The binder covered a surface made mostly of loops, where exposed backbone lay among hydrophobic side chains and a few acidic ones. That surface belonged to a DF family (seleno)protein from Micromonospora, possibly a single domain of it.

Target sequence: MIEILYFDGCPNHEGLDGRIRSLLAAVGLDETITHRRIESEEEALAERFLGSPTVRVNGVDVDPDAASQSAYGLMCRVYATDDGLRGTPPDEWIVNALRRAATEPSGPTPRL

Starting binder: QKLEIEFDSELVQQFIEITYEFYQSQKKKKKMSPKERRRFFLRQLIKNAERLIQSPKFSKSKKEIMKELKSFLEKLQ

Predicted starting complex, target first:
């Protein structure tokens, strides 16, 4: 399950649904995309919202470093990437998260 | 209070540019006075600087640049 969390005052989520659908097709996956609108500072804190847009796959932020960040709030999100600052997650992070989810980590791995 | 020393940094220029783009988009969607809009924009700068300081992708020198910028911005509140 893919979630796009967004804030109406930030347009950066526009077109992100289409980008994620193209990435799903490119890697041969089929996942549900849900849009979640964050409407208040209180909701942003309760949702641990690092800003708009946030992309989660099975509840896990696609930014591999999101757990080290705690500046929650109702605003646009600036992403630090290897290629500089961006207003949305890079495709690589989304693809990596999708591939990890496709290998479903529940239960013990059979070996020996 | 002077950003001139730090504004020669490519990082600061990129950060201001991307945040200003956010601000331009946001002022079309909110009923805010000019004072409220400036306060909201300043909060976005400070919060995003804080997140970048927390990023393990940033070198020690990049984090120091962002800390100085954040400190300057906090004085403008």
């Amino acid at each position: 399950m893919i979630e796009i969390l967004y804030f109406d005052g930030c347009p950066n989520h526009e077109g992100l649904d289409g980008r994620i659908r193209s990435l799903l097709a490119a890697v041969g996956l089929d996942e549900t995309i849900t849009h979640r609108r964050i409407e208040s500072e209180e909701e942003a804190l309760a949702e641990r919202f690092l800003g708009s847009p946030t992309v989660r796959v099975n509840g896990v932020d696609v930014d591999p470093d999101a757990a080290s960040q705690s500046a929650y709030g109702l605003m646009c999100r600036v992403y630090a990437t290897d290629d500089g600052l961006r207003g949305t997650p890079p495709d690589e992070w989304i693809v990596n998260a999708l591939r990890r989810a496709a290998t479903e980590p529940s239960g013990p791995t059979p070996r020996l | 209070q002077k950003l001139e020393i730090e504004f020669d940094s490519e990082l600061v220029q990129q950060f201001i540019e991307i945040t200003y783009e956010f601000y331009q988009s946001q002022k079309k969607k909110k009923k805010m006075s000019p004072k409220e809009r400036r306060r909201f924009f300043l909060r976005q700068l400070i919060k995003n600087a804080e997140r970048l300081i927390q990023s393990p992708k940033f070198s020690k020198s990049k984090k120091e640049i962002m800390k100085e910028l954040k400190s300057f911005l906090e004085k403008l509140q």

The binder, a 77-residue minibinder, met the target with two helices and the loop following each. Every effect reported here rests on a computer's rating of a predicted interface, so neither structures nor outcomes were measured. Each mutant was made from, and compared with, the best design so far, called the working design.

## Mutant 1: K29L

The binder's K29, late in the first helix, only grazed the target's D8 and G9. Following K29L, the complex was predicted to be much less stable, and the mutation was dropped. The mutant could not be placed on the target with confidence, so its contacts were unknown. Losing a positive charge near acidic target residues may have mattered, but the lysine's faint contacts did not explain so large an effect.

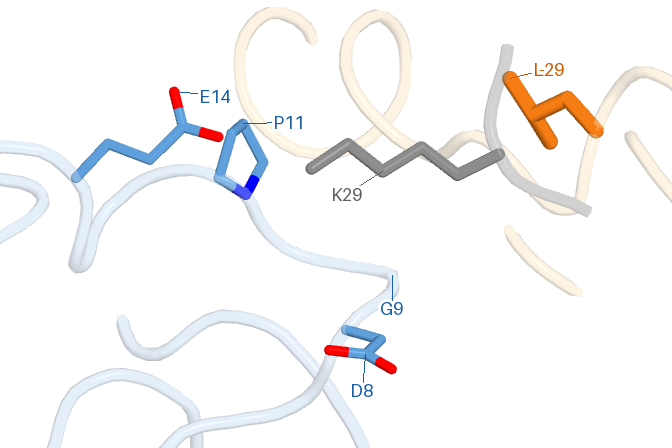
K29L laid onto the earlier design's pose, with the old side chain gray, the new one orange and the target's D8, G9, P11 and E14 blue. Each close-up shows one of several predicted models, with close polar atoms joined by dashes; the text goes by what most predictions agree on, which may be fewer bonds.

## Mutant 2: Q44V

In the binder's second helix, Q44 rested against the target's M75 and hydrogen-bonded to the backbone of C76. The modelled grip of the Q44V mutant loosened, and it was set aside. Valine still touched M75, but its side chain could form no hydrogen bond, a likely cause of the loss. Farther off, the binder's S25 and K30 parted from the target's P11 and F7.

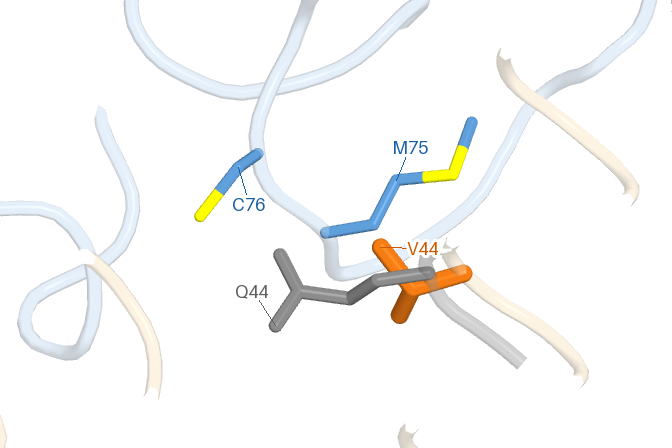
Q44V beside the target's M75 and C76.

## Mutant 3: Q44N

Q44N kept an amide at the binder position that met the target's M75 and C76, on a side chain one methylene shorter. Predicted binding worsened, and glutamine stayed. Asparagine lay against M75 without bonding to the C76 backbone. The amide apparently needed glutamine's reach to be of use.

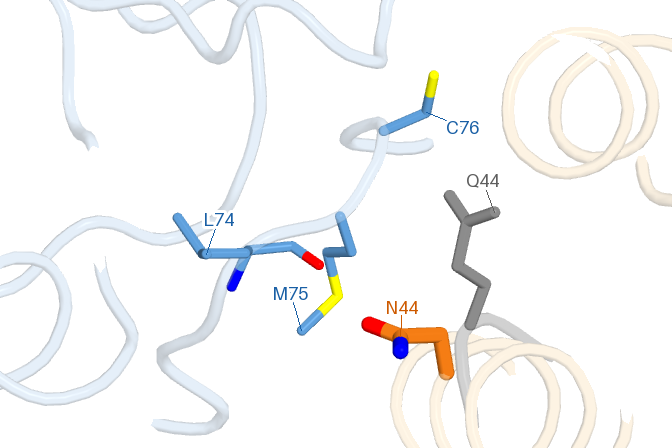
Q44N with the target's L74, M75 and C76.

## Mutant 4: F15M

F15, in the binder's first helix, leaned on the target's L85. Computed affinity after F15M was reduced, and the mutation was not kept. Methionine also reached L85, but the binder's F22 shifted off the target's V78, and the binder's N48 lost its hydrogen bonds to the backbone of C76 and V78. The rigid ring may have supported these neighbours better than a flexible chain could.

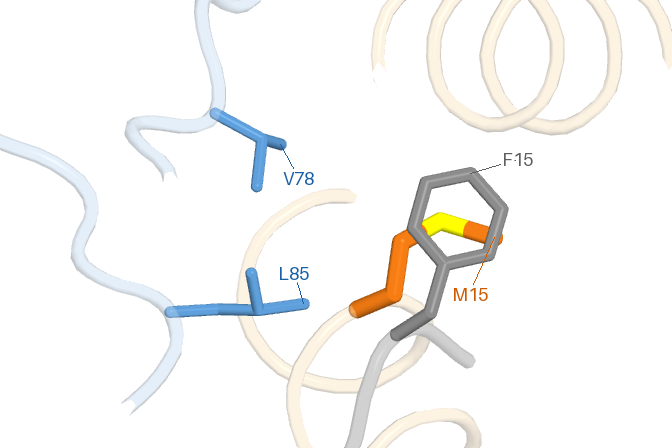
F15M near the target's V78 and L85.

## Mutant 5: Q54R

Toward the end of the binder's second helix, Q54 touched the target's Q69 and hydrogen-bonded to S70 and, through its own backbone, to S68. The Q54R mutant was predicted to bind on a par with the working design, which was retained. Arginine made no lasting contact with the target. The glutamine's bonds thus seemed to be worth little overall, as can happen at the edge of an interface, where water competes for the same groups.

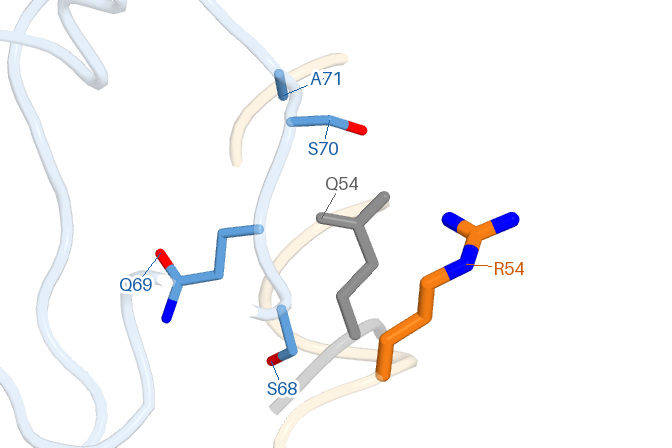
Q54R alongside the target's S68, Q69, S70 and A71.

## Mutant 6: Q26N

Q26, in the binder's first helix, sat against the target's G9. Following Q26N, the modelled complex was about equally stable, and the working design stood. Asparagine kept the contact with G9, although the binder's K30 slipped off the target's F7. Simple contact with a glycine seemed to demand less exact length than the hydrogen bond at position 44.

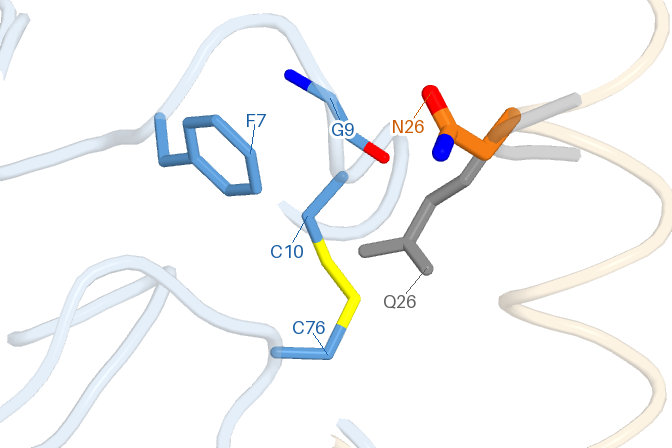
Q26N with the target's F7, G9, C10 and C76.

## Mutant 7: R51N

From the binder's second helix, R51 lay against the target's L50 and A71 and hydrogen-bonded to the backbone of each. The predicted grip of the R51N mutant tightened greatly, and it became the working design.

Asparagine gave up L50, nestled against Q69 and A71, and bonded to the backbone of S70 and A71. A turn away, the binder's K47 gained a salt bridge with the target's E41 and a contact with A71, while the binder's N48 lost its bond to V78. A short amide, able both to donate and to accept hydrogen bonds, probably fitted this loop better than a long arginine, and may have let the helix settle so that K47 could engage.

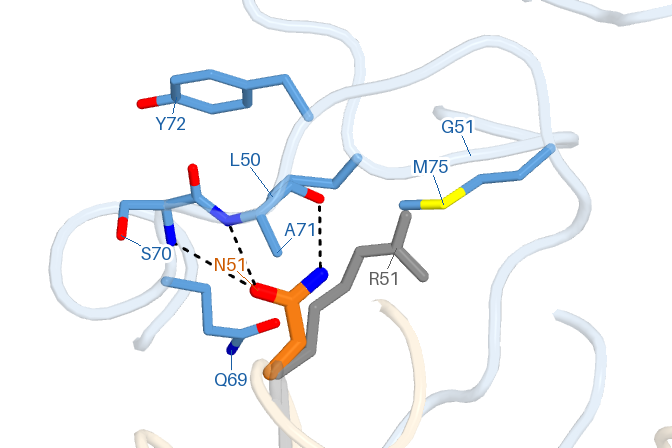
R51N among the target's L50, Q69, S70, A71 and Y72.

## Mutant 8: F22D

The ring of F22, in the binder's first helix, covered the target's C76 and V78. With F22D, binding was computed to worsen, and phenylalanine was kept. Aspartate touched C76 but not V78, and the binder's Q44 lost its hydrogen bond to the C76 backbone. A small charged group was probably a poor cover for this hydrophobic patch, and the ring may also have sheltered the neighbouring bond.

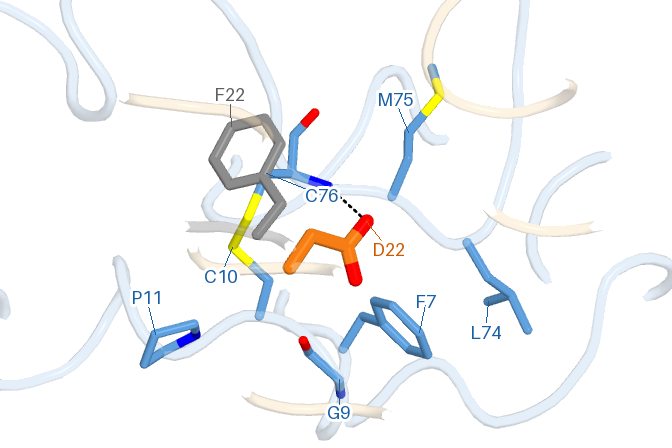
F22D near the target's F7, P11, M75 and C76.

## Mutant 9: Q44M

Q44M put a nonpolar chain of similar length in place of the binder's glutamine, which still touched the target's M75 and bonded to the C76 backbone. Predicted affinity was sharply reduced, and the mutation was discarded. Methionine lay against M75 and C76 without the hydrogen bond, and the binder's S25 lost its hold on the target's G9 and P11. Asparagine had offered the amide without the length, and methionine the length without the amide, so the site appeared to need both.

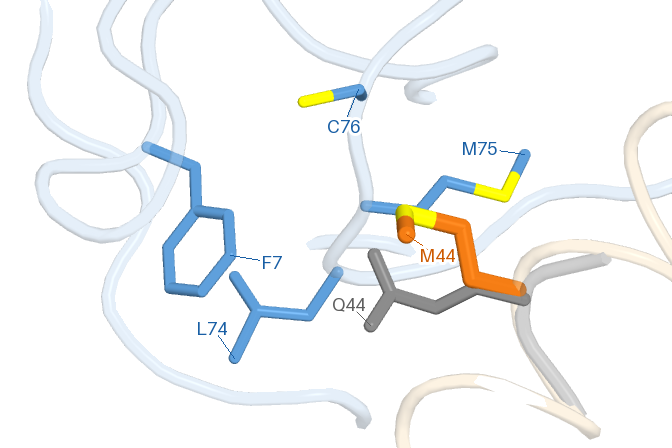
Q44M with the target's F7, L74, M75 and C76.

## Mutant 10: I18L

I18, in the binder's first helix, was in contact with the target's V78, L85 and R86. In predicted binding, the I18L mutant roughly matched the working design and did not replace it. Leucine met the same residues, with some contacts shifting elsewhere. This patch seemed to accept an aliphatic side chain of that size with either branching.

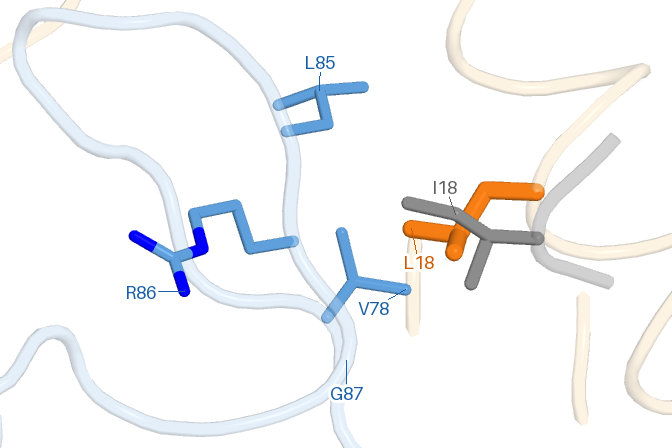
I18L against the target's V78, L85, R86 and G87.

## Mutant 11: Q14E

The binder's Q14, in the first helix, touched the target's L85 and hydrogen-bonded to its backbone. Following Q14E, the complex was expected to be about as stable as before, and glutamine remained. Glutamate preserved the contact but lost the bond, consistent with a carboxylate having no hydrogen to donate. That bond apparently contributed little.

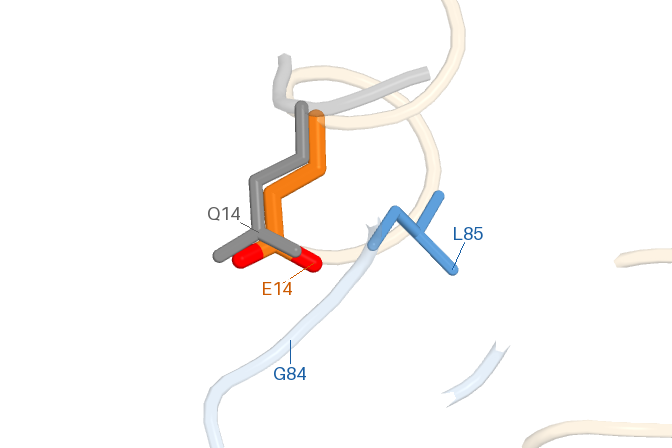
Q14E beside the target's G84 and L85.

## Mutant 12: E50R

E50, in the binder's second helix, rested on the target's A71. The computed grip of the E50R mutant loosened markedly, and it was rejected. Arginine scarcely reached A71, and in the other helix the binder's F22 left the target's C76 and V78. The small local change hardly explained the result. Reversing a charge near the binder's own K47 may have unsettled the way the helices sat on the target.

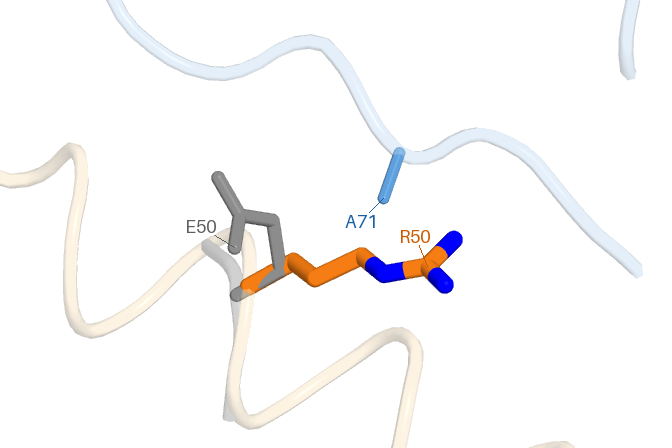
E50R next to the target's A71.

## Mutant 13: K30L

K30, in the loop after the binder's first helix, had touched the target's F7 at the start but had no stable contact in the working design. K30L was predicted to improve binding, and it was carried forward with R51N. Leucine settled on the target's F7 and G9, and the binder's K29 gained a hydrogen bond to the backbone of C10. A hydrophobic side chain probably suited the aromatic ring better than a mobile lysine did, and may have steadied its neighbour.

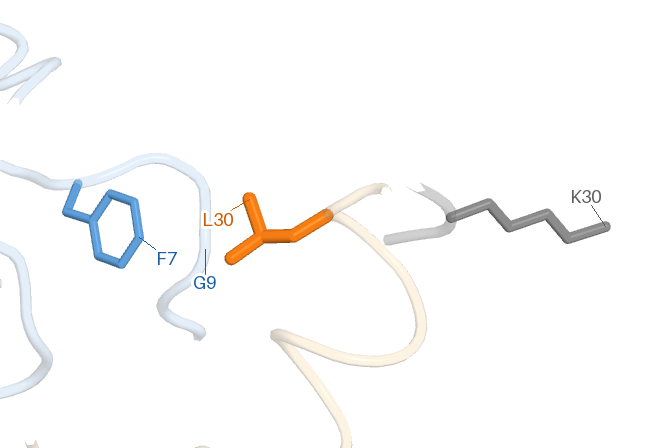
K30L with the target's F7 and G9, the old binder laid onto the new pose.

## Mutant 14: Q44M

Q44M was tried again in the new working design, where the binder's Q44 touched the target's M75 and C76 and bonded to the C76 backbone. Modelled affinity fell steeply, and glutamine was retained. Methionine reproduced the packing but not the hydrogen bond, and the binder's K29 lost its bond to the target's C10. The binder's N48 regained its bond to V78, evidently without making up the loss. Every replacement at position 44 had broken the link to the C76 backbone, which made that link the likeliest explanation.

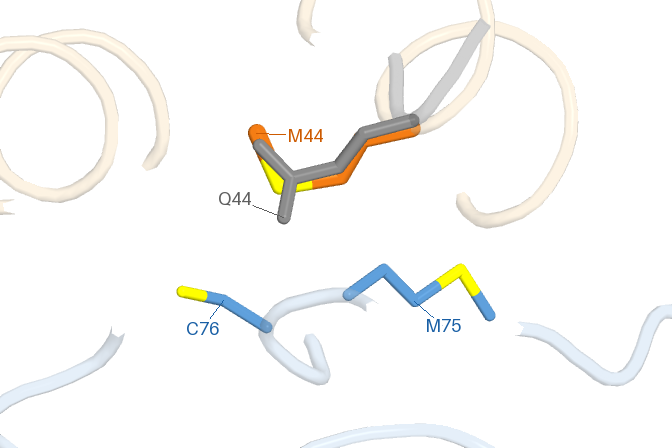
Q44M against the target's M75 and C76.

## Mutant 15: S55N

S55, in the loop after the binder's second helix, only brushed the target's S68 and A80. Predicted binding of the S55N mutant was level with that of the working design, and serine stayed. Asparagine came near D65 and Q69 as well, but all its contacts were faint. The position seemed to have room for a somewhat larger polar group without offering it a firm partner.

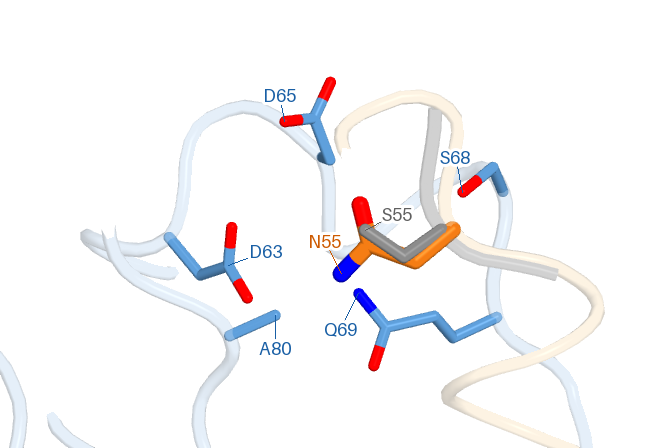
S55N near the target's D65, S68, Q69 and A80.

## Mutant 16: K29R

By this stage the binder's K29 lay on the target's G9, bonded to the C10 backbone and formed a salt bridge with the target's E14. Following K29R, the complex was computed to be less stable, and lysine was kept. Arginine lost these interactions and rested on F7 instead. Positive charge alone therefore seemed insufficient, and lysine's compact tip may have fitted where a broad guanidinium group could not. Leucine, in the first mutant, had offered neither the charge nor the hydrogen-bond donor.

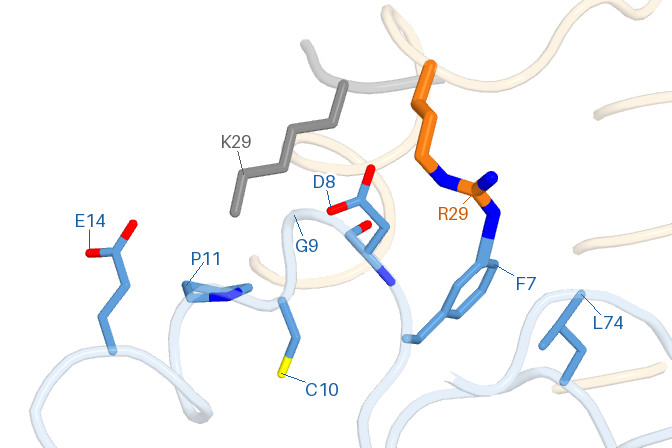
K29R with the target's F7, G9, C10 and E14.

## Mutant 17: T19M

T19, in the binder's first helix, made only glancing contact with the target's V78. The predicted grip of the T19M mutant neither tightened nor loosened appreciably, and it was not adopted. Methionine engaged V78 no more firmly, while elsewhere some contacts formed and others broke, including a salt bridge from the binder's R43 to the target's E41. The added hydrophobic bulk apparently found little target surface to bury.

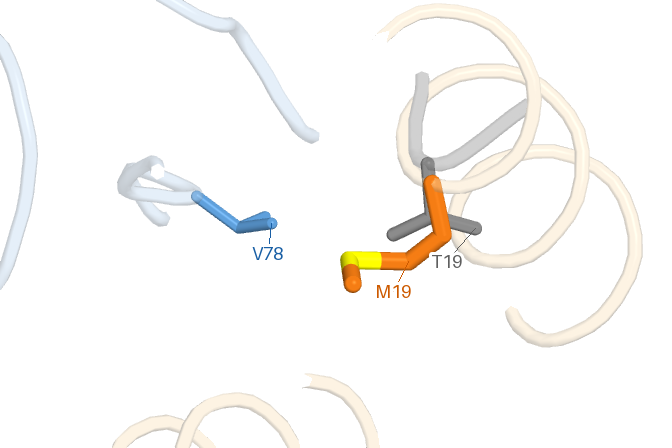
T19M near the target's V78.

## Mutant 18: K47W

K47, in the binder's second helix, ran across the target's A71 and M75, bonded to the backbone of Y72 and paired with E41. With K47W, modelled binding worsened, and the mutation was dropped. Tryptophan covered A71, G73 and M75 but made neither the salt bridge nor the hydrogen bond. Lysine probably suited this mixed site because its hydrocarbon stem could pack while its tip met polar partners.

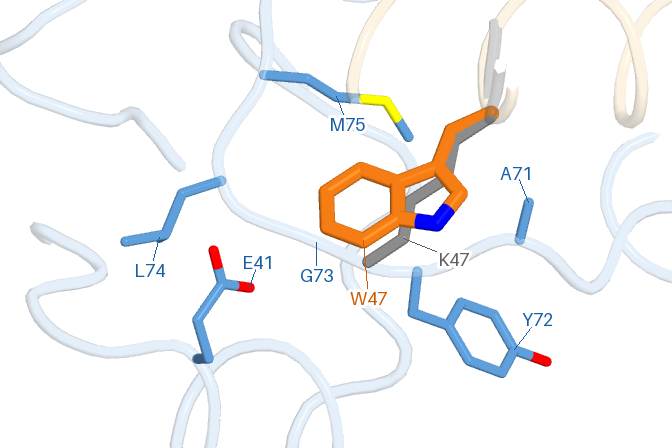
K47W among the target's E41, A71, Y72, G73 and M75.

## Mutant 19: K57W

In the loop after the binder's second helix, K57 formed a salt bridge with the target's D65 and lay against T81 and W93. Predicted affinity after K57W was greatly reduced, and lysine remained. Tryptophan touched A80, T81, D82 and W93 and bonded to the A80 backbone, but the salt bridge was gone, and the binder's Q54 came away from the target's S68 and Q69. Broader contact apparently could not repay the loss of a positive charge in acidic surroundings, and the bulky ring may have displaced the loop.

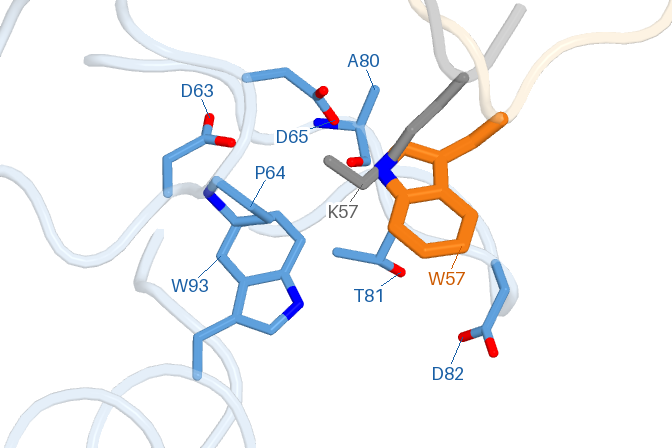
K57W with the target's D65, A80, T81, D82 and W93.

## What the target asked of a binder

The best design overall was the R51N/K30L double mutant. Its interface was modelled with confidence, and it was predicted to bind far better than the starting binder.

Final binder: QKLEIEFDSELVQQFIEITYEFYQSQKKKLKMSPKERRRFFLRQLIKNAENLIQSPKFSKSKKEIMKELKSFLEKLQ

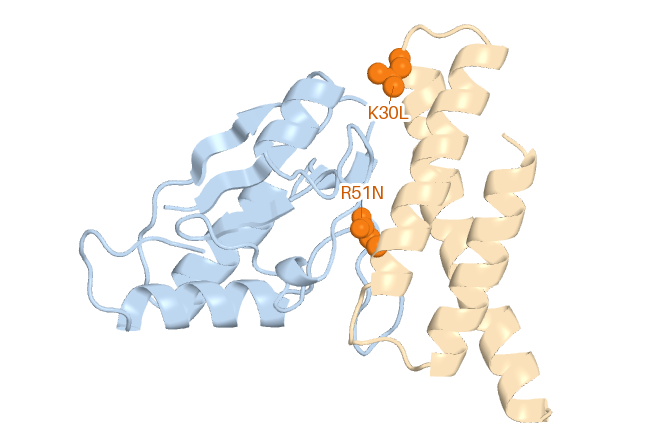
The whole final complex, with the target pale blue, the binder pale orange and the side chains that differ from the start as orange spheres.

The predictions favored amides of the proper length against the target's exposed backbone: glutamine at binder position 44 to reach C76, and asparagine at 51 to meet S70 and A71. They favored hydrophobic cover from the binder's L30 on the target's F7, from F22 on C76 and V78, and from F15 on L85, with isoleucine or leucine at 18. Lysines were preferred at binder positions 29, 47 and 57, facing the target's E14, E41 and D65, and glutamate was preferred to arginine at 50. Binder positions 14, 19, 26, 54 and 55 tolerated the one substitution tried at each.

The changes to avoid, by the same predictions, were shortening or removing the amide at 44, putting an acid at 22, trading the ring at 15 for methionine and reversing the charge at 50. So were leucine or arginine at 29, and tryptophan at 47 or 57. Added hydrophobic character was favored where it replaced an idle lysine beside an aromatic ring, and disfavored where it cost a salt bridge to one of those lysines or the hydrogen bond from position 44.